The binder covers two adjoining surfaces of a HotDog ACOT-type domain-containing protein: the exposed edge of a β-sheet, and the start of a helix with the loop leading into it.

Target sequence: MKTTLKVRMSTADAHYGGNLVDGARILQLFGDVATELLIRHDGDEGLFRAYETIEFLAPVYAGDFIEITGEIIKVGKTSRKMEFIAKKIITARPDINDSAADVLDEPIIVCKAIGTCVVPLEKQRR

Starting minibinder, 63 residues: GVKVTATLDMSSGNPREGLRNSFVKGRVTKEQARILPAYLFNMTPEEIEKAVAEMERAEAAAH

The two are predicted to dock like this:
Amino acid sequence: MKTTLKVRMSTADAHYGGNLVDGARILQLFGDVATELLIRHDGDEGLFRAYETIEFLAPVYAGDFIEITGEIIKVGKTSRKMEFIAKKIITARPDINDSAADVLDEPIIVCKAIGTCVVPLEKQRR
Amino acid sequence: GVKVTATLDMSSGNPREGLRNSFVKGRVTKEQARILPAYLFNMTPEEIEKAVAEMERAEAAAH
Repeated sequence: MKTTLKVRMSTADAHYGGNLVDGARILQLFGDVATELLIRHDGDEGLFRAYETIEFLAPVYAGDFIEITGEIIKVGKTSRKMEFIAKKIITARPDINDSAADVLDEPIIVCKAIGTCVVPLEKQRR
Repeated sequence: GVKVTATLDMSSGNPREGLRNSFVKGRVTKEQARILPAYLFNMTPEEIEKAVAEMERAEAAAH
């Protein structure tokens, strides 16, 4: 089971005094995708328990468009193991001017993670 | 890039609190606690040293 979310990074997402987006923002977006997967799988928002593996592969800046894909890769009794990939599909070009941006011919993988969510047996509705 | 293989507790919904809790519980090493804030929060080396010192104090207090 897979789902995708597309988000434009804003200056509010960037670290104070710059345009570099915190990696924690990407992990929060993985959490949003995880919640959708749990709703679709179990009929419940569930709980994101922990990340086991996180890879920070490329920087993200305000104005970038990020496509986040999540997938349930293992189903336990109450646990749902998920894999997440974040790709930059549009890059801001502040080197050209403050509103310039390019659609990338080849998306850049910026972050990957593996995490585990839980839905208690009594809350599983599917 | 950097790859971290550790348990980062997300049950609080707050990544900073999750990192501290994971460190206090021994699920994140001191080396990982220096690496993660740079990428998660774009902390400077000085900010990282202060954050690590705070996490170490929290670990000591929990003992």

The binder's first strand and the following loop make backbone hydrogen bonds along the target's edge, from Arg49 to Phe56. Its second helix ends against target Gly23 and Ala24, and its first helix also reaches Ala24. All structures and binding effects here, however plausible, are computed rather than measured. Each mutant is made from and compared with the baseline, the best design so far.

## Mutant 1: T5D+P15I

Binder Thr5, in the first strand, only grazes target Glu52 and Thr53, while Pro15, in the first helix, rests on target Ala24. The predicted change in binding is a large increase, and both mutations enter the baseline.

Asp5 hydrogen-bonds to target Thr53, Ile15 reaches target Leu27 as well as Ala24, and binder Leu8 now packs against target Tyr51. Better hydrophobic coverage and the added polar bond may both contribute, but their effects cannot be separated.

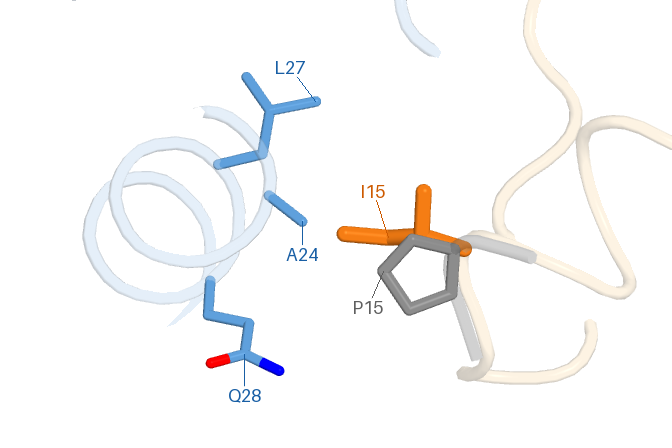
P15I beside target Ala24, Leu27 and Gln28, with the old side chain gray, the new one orange and target residues blue. Throughout, dashed lines are the polar contacts of just the one model drawn; the discussion ignores those that don't recur across predictions.

## Mutant 2: N14D+Y39N

Binder Asn14 is a loop residue without lasting target contact. Tyr39, in the second helix, bonds backbone to backbone with target Gly23 and leans on target Phe56. In silico, the pair should sharply lower affinity.

No reliable binding pose emerges, so contacts cannot explain the loss or assign it to either the added charge or the removed ring.

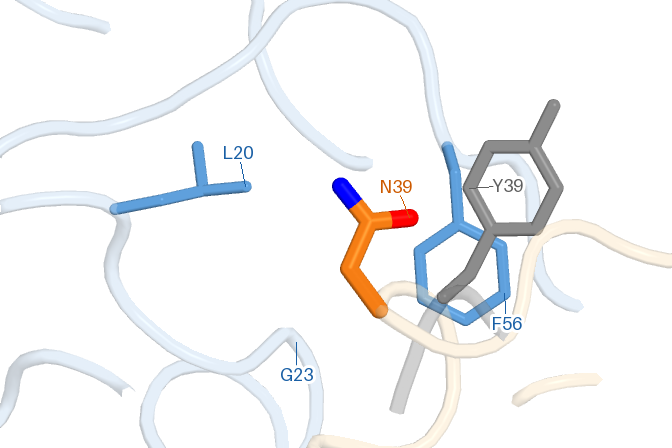
Y39N overlaid on the baseline pose, near target Leu20, Gly23 and Phe56.

## Mutant 3: D5P+E47D

Binder Asp5 hydrogen-bonds to target Thr53, whereas Glu47, in the third helix, has no steady partner on the target. According to the structural model, these mutations greatly decrease binding.

Pro5 only brushes Thr53, Asp47 stays out of contact, and binder Ala6 loses its backbone bond to target Glu52. Proline lacks an amide hydrogen and constrains the backbone, so it probably distorts the pairing strand.

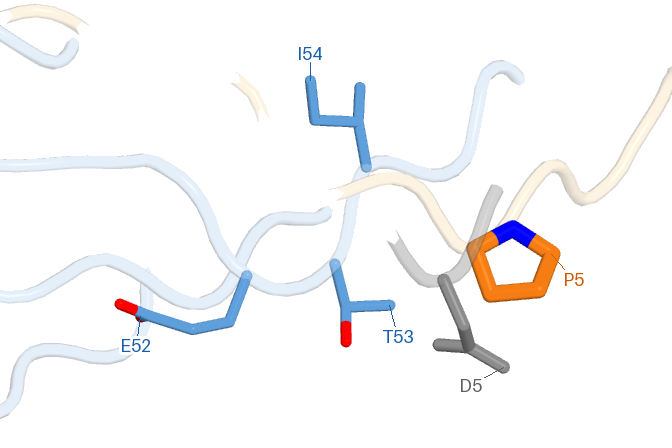
D5P beside target Glu52, Thr53 and Ile54.

## Mutant 4: T7I+L8Y

Just past the strand, binder Thr7 lightly touches target Ala50 and Tyr51, and Leu8 holds that tyrosine through both a backbone bond and packing. The expected effect on binding is a large decrease.

The mutant cannot be placed with confidence. A tyrosine may be too bulky for the space Leu8 fills, although Ile7 could also contribute.

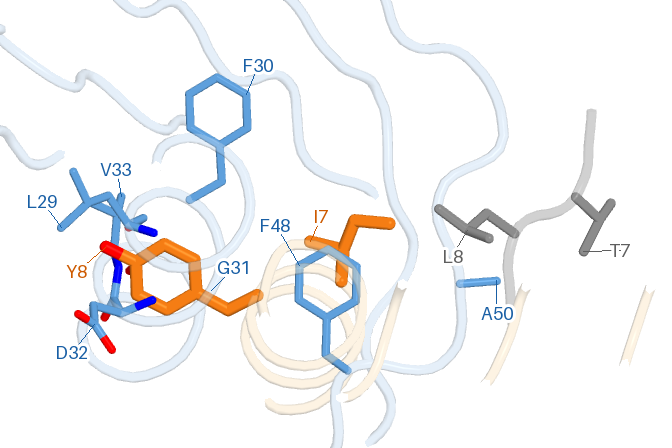
L8Y and T7I overlaid on the baseline pose, with target Leu29 through Val33, Phe48 and Ala50.

## Mutant 5: I15P+N42S

Binder Ile15 covers target Ala24 and Leu27. Asn42, following the second helix, packs against target His15 and Leu20 and hydrogen-bonds to His15, Asp22 and the Val21 backbone. In silico, affinity should fall steeply.

There is no dependable pose. Restoring proline presumably gives up the Leu27 contact, and serine may be too short to maintain asparagine's polar network.

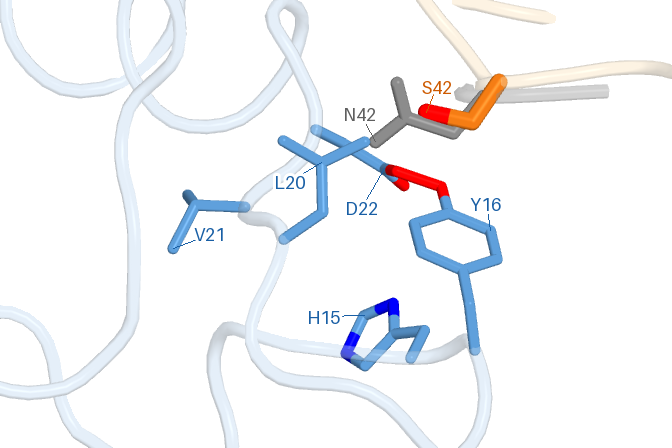
N42S among target His15, Tyr16, Leu20, Val21 and Asp22.

## Mutant 6: A6I+F41E

Binder Ala6 pairs with the backbone of target Glu52. Phe41, ending the second helix, lies on target Ala24 and bonds through its backbone to target His15. The model predicts much weaker binding.

The complex is too uncertain to read contacts from. Glutamate would put a charge against nonpolar Ala24 and near the target's acidic Asp22, while isoleucine might crowd the strand pairing.

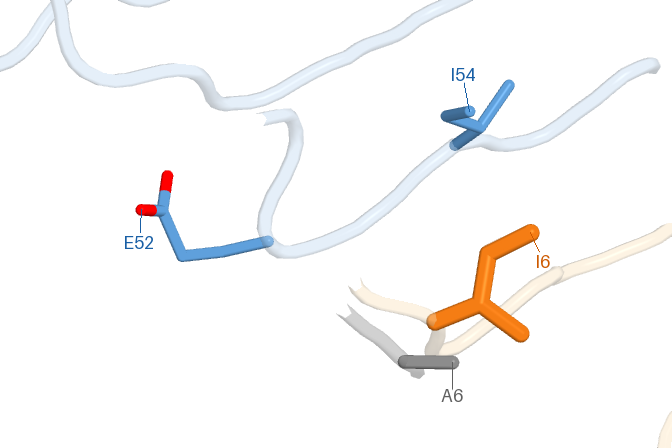
A6I near target Glu52 and Ile54.

## Mutant 7: A6K+T7S

Binder Ala6 makes its backbone bond to target Glu52, and Thr7 skims target Ala50 and Tyr51. The computed change in binding is a large drop.

No convincing pose results. Lysine might seem a natural partner for Glu52, but the existing bond is between backbones, and a long charged side chain may not fit here. Serine's share is unknown.

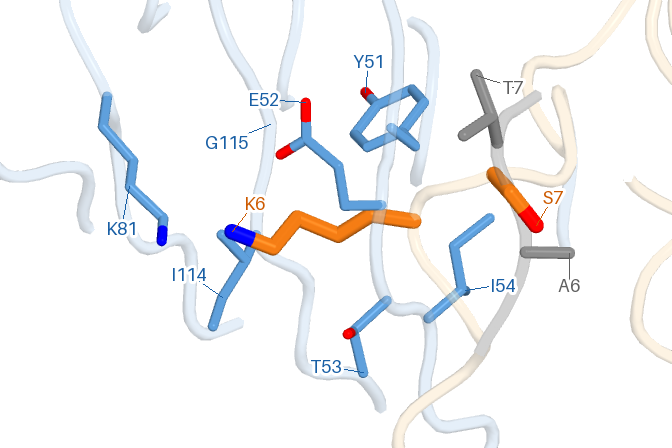
A6K and T7S overlaid on the baseline pose, with target Tyr51 through Ile54, Lys81, Ile114 and Gly115.

## Mutant 8: G1L+S11Q

These binder residues flank the paired segment, Gly1 brushing target Phe56 and Leu57, and Ser11 brushing target Phe48 and Arg49. In silico, the mutations should cut affinity severely.

The binder's placement becomes uncertain. Both residues grow larger, but their faint original contacts do not explain so great a loss.

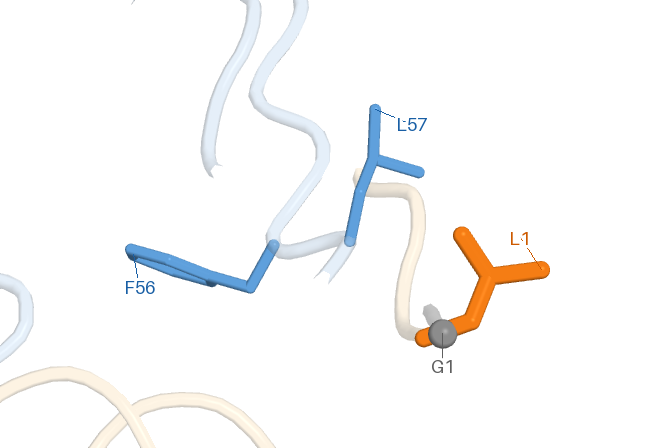
G1L beside target Phe56 and Leu57.

## Mutant 9: N21R+R27L

Neither binder Asn21, in the first helix, nor Arg27, in a loop, keeps contact with the target. According to the model, the pair strongly decreases binding.

No trustworthy pose is found, and the interface offers no explanation. An effect on the binder's own fold is possible.

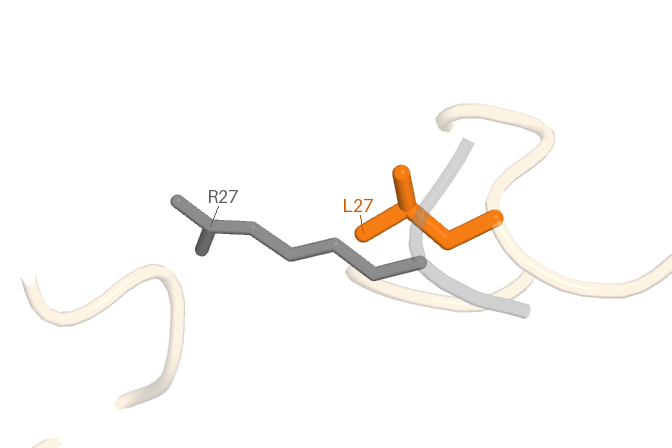
R27L overlaid on the baseline pose, with no target residue close enough to draw.

## Mutant 10: Y39M+F41R

Binder Tyr39 and Phe41 rest on target Phe56 and Ala24 respectively, with backbone bonds to target Gly23 and His15. The predicted effect is a large loss of binding.

The mutant has no well-defined pose. Arginine, like glutamate before it, may suit the nonpolar Ala24 surface poorly, though methionine's role is not isolated.

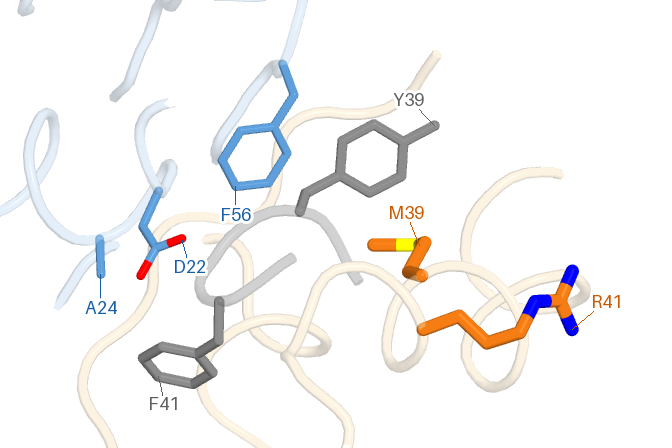
Y39M and F41R overlaid on the baseline pose, near target Asp22, Ala24 and Phe56.

## Mutant 11: V2N+F41H

Binder Val2 both pairs with and packs against target Phe56, while Phe41 engages target Ala24 and His15. In silico, affinity should be far lower.

The predicted arrangement is unreliable. Both mutations make a hydrophobic contact residue more polar, which plausibly weakens packing on the sheet edge and the helix at once.

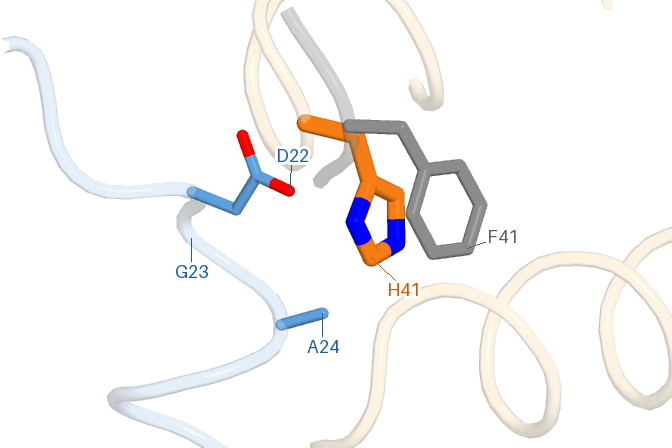
F41H overlaid on the baseline pose, near target Asp22, Gly23 and Ala24.

## Mutant 12: V4K+T44R

Binder Val4 pairs with the backbone of target Ile54, and loop residue Thr44 makes no persistent contact. The structural model indicates a major decrease in binding.

No pose is secure. Valine favors strand geometry, so lysine may loosen the pairing, besides bringing a like charge toward target Lys112. A contribution from Arg44 cannot be excluded.

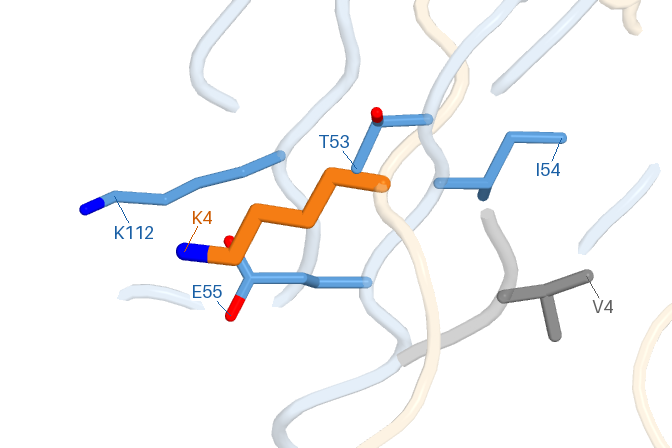
V4K overlaid on the baseline pose, with target Thr53, Ile54, Glu55 and Lys112.

## Mutant 13: P37A+Y39N

In the binder's second helix, Pro37 has no regular target contact, while Tyr39 engages target Gly23 and Phe56. The computed change in binding is an increase, and both mutations join the baseline.

Asn39 keeps the Gly23 backbone bond and Phe56 packing, so neither needs an aromatic ring. Ala37 stays out of contact, but binder Leu40 gains packing against Gly23, perhaps because the helix settles differently without proline. Y39N also appears in mutant 2, which suggests that its companion matters: N14D may harm, P37A may help, or both.

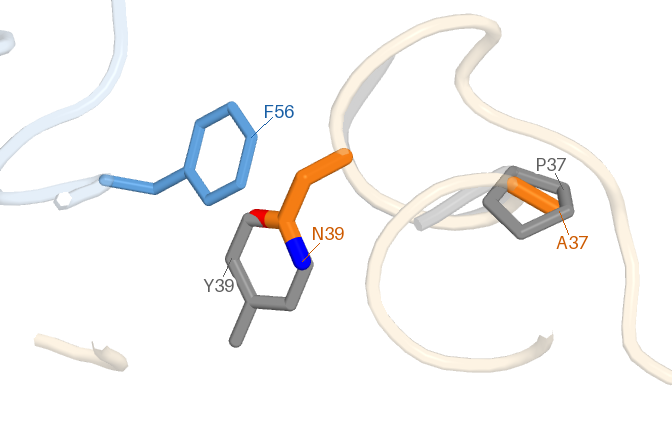
Y39N and P37A with target Phe56.

## Mutant 14: A6V+N39F

Binder Ala6 bonds to the backbone of target Glu52, and Asn39 contacts target Gly23 and Phe56. In silico, these mutations should lower affinity.

Val6 and Phe39 preserve those contacts, but binder Val2 no longer packs against Phe56. The new ring may compete for that surface, or the branched valine may shift the strand.

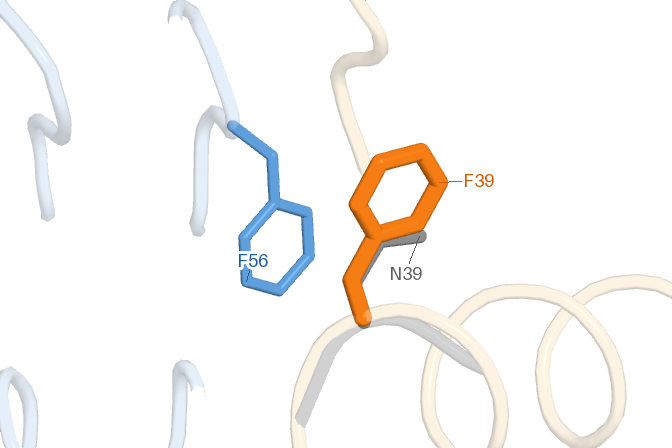
N39F beside target Phe56.

## Mutant 15: L40F+N42E

Binder Leu40 makes backbone bonds to target Gly23 and Ala24 and nestles against both, along with Leu27 and Phe56. Binder Asn42 lies on target His15 and Leu20 and bonds to Val21 and Asp22. According to the model, binding is greatly reduced.

No credible pose remains. Phenylalanine may overfill the leucine site, and glutamate would probably repel Asp22.

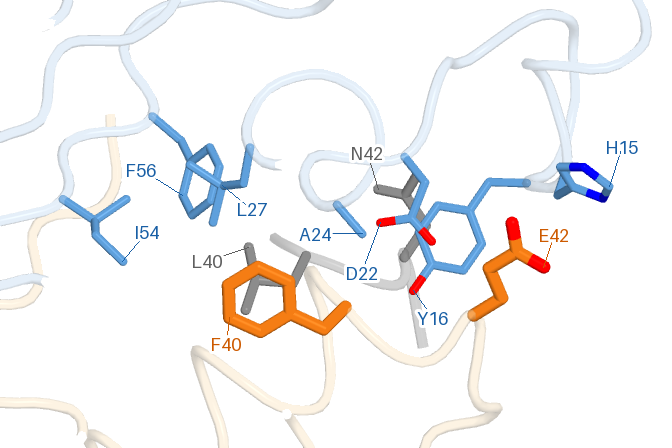
L40F and N42E among target residues including His15, Asp22, Ala24, Leu27 and Phe56.

## Mutant 16: L40Y+N42Y

Binder Leu40 bridges the target's helix and Phe56, and Asn42 holds the target loop around Asp22. The expected change in binding is a large decrease.

Again the binder cannot be reliably positioned. Neither replacement is charged, so crowding by the larger side chains is a reasonable inference.

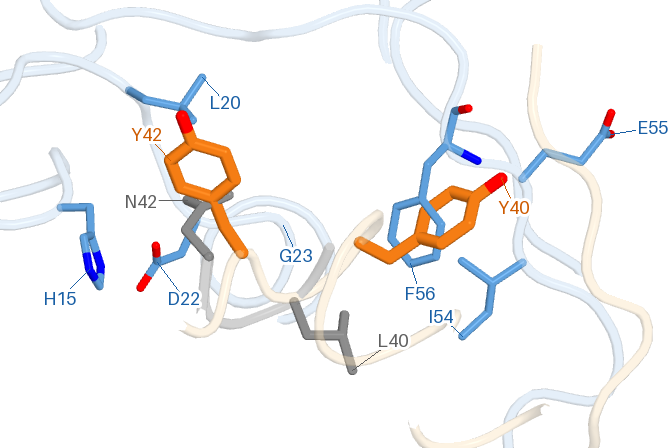
L40Y and N42Y overlaid on the baseline pose, with target residues including His15, Asp22, Gly23 and Phe56.

## The design and its target

Mutant 13 is the best overall. It carries T5D+P15I+P37A+Y39N and is predicted, with a confident interface, to bind far better than the starting design.

Final sequence: GVKVDATLDMSSGNIREGLRNSFVKGRVTKEQARILAANLFNMTPEEIEKAVAEMERAEAAAH

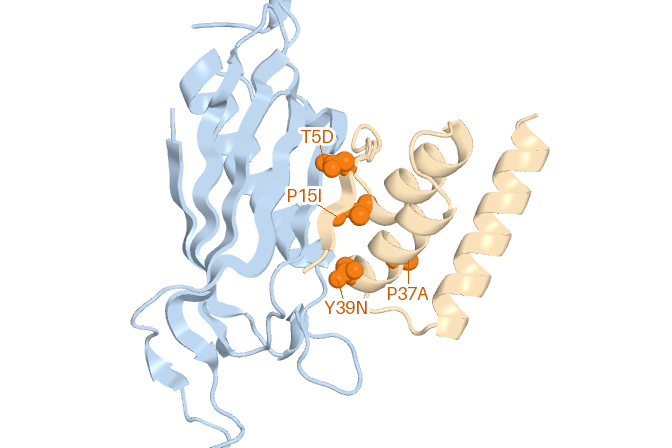
The final complex, with the target pale blue, the binder pale orange and side chains that differ from the start as orange spheres.

Along the sheet edge, the predictions favor unbroken backbone pairing of binder Val2, Val4, Ala6, Leu8 and Met10 with target Phe56, Ile54, Glu52, Tyr51 and Arg49 respectively. These binder side chains are best kept nonpolar, with position 6 small, while position 5 suits a hydrogen-bonding partner for target Thr53.

Around target Ala24, they favor hydrophobic binder residues: isoleucine at 15, leucine at 40 and phenylalanine at 41. Binder Leu36 and Asn39 help Val2 and Leu40 cover target Phe56, and a compact, neutral Asn42 links to target Val21 and Asp22.

They disfavor proline in the pairing strand, lysine at binder positions 4 or 6, aromatic rings at 8, 40 or 42, polar replacements at 2 or 41, and serine or glutamate at 42. Because every mutation is tested with a companion, each single-position preference remains an inference.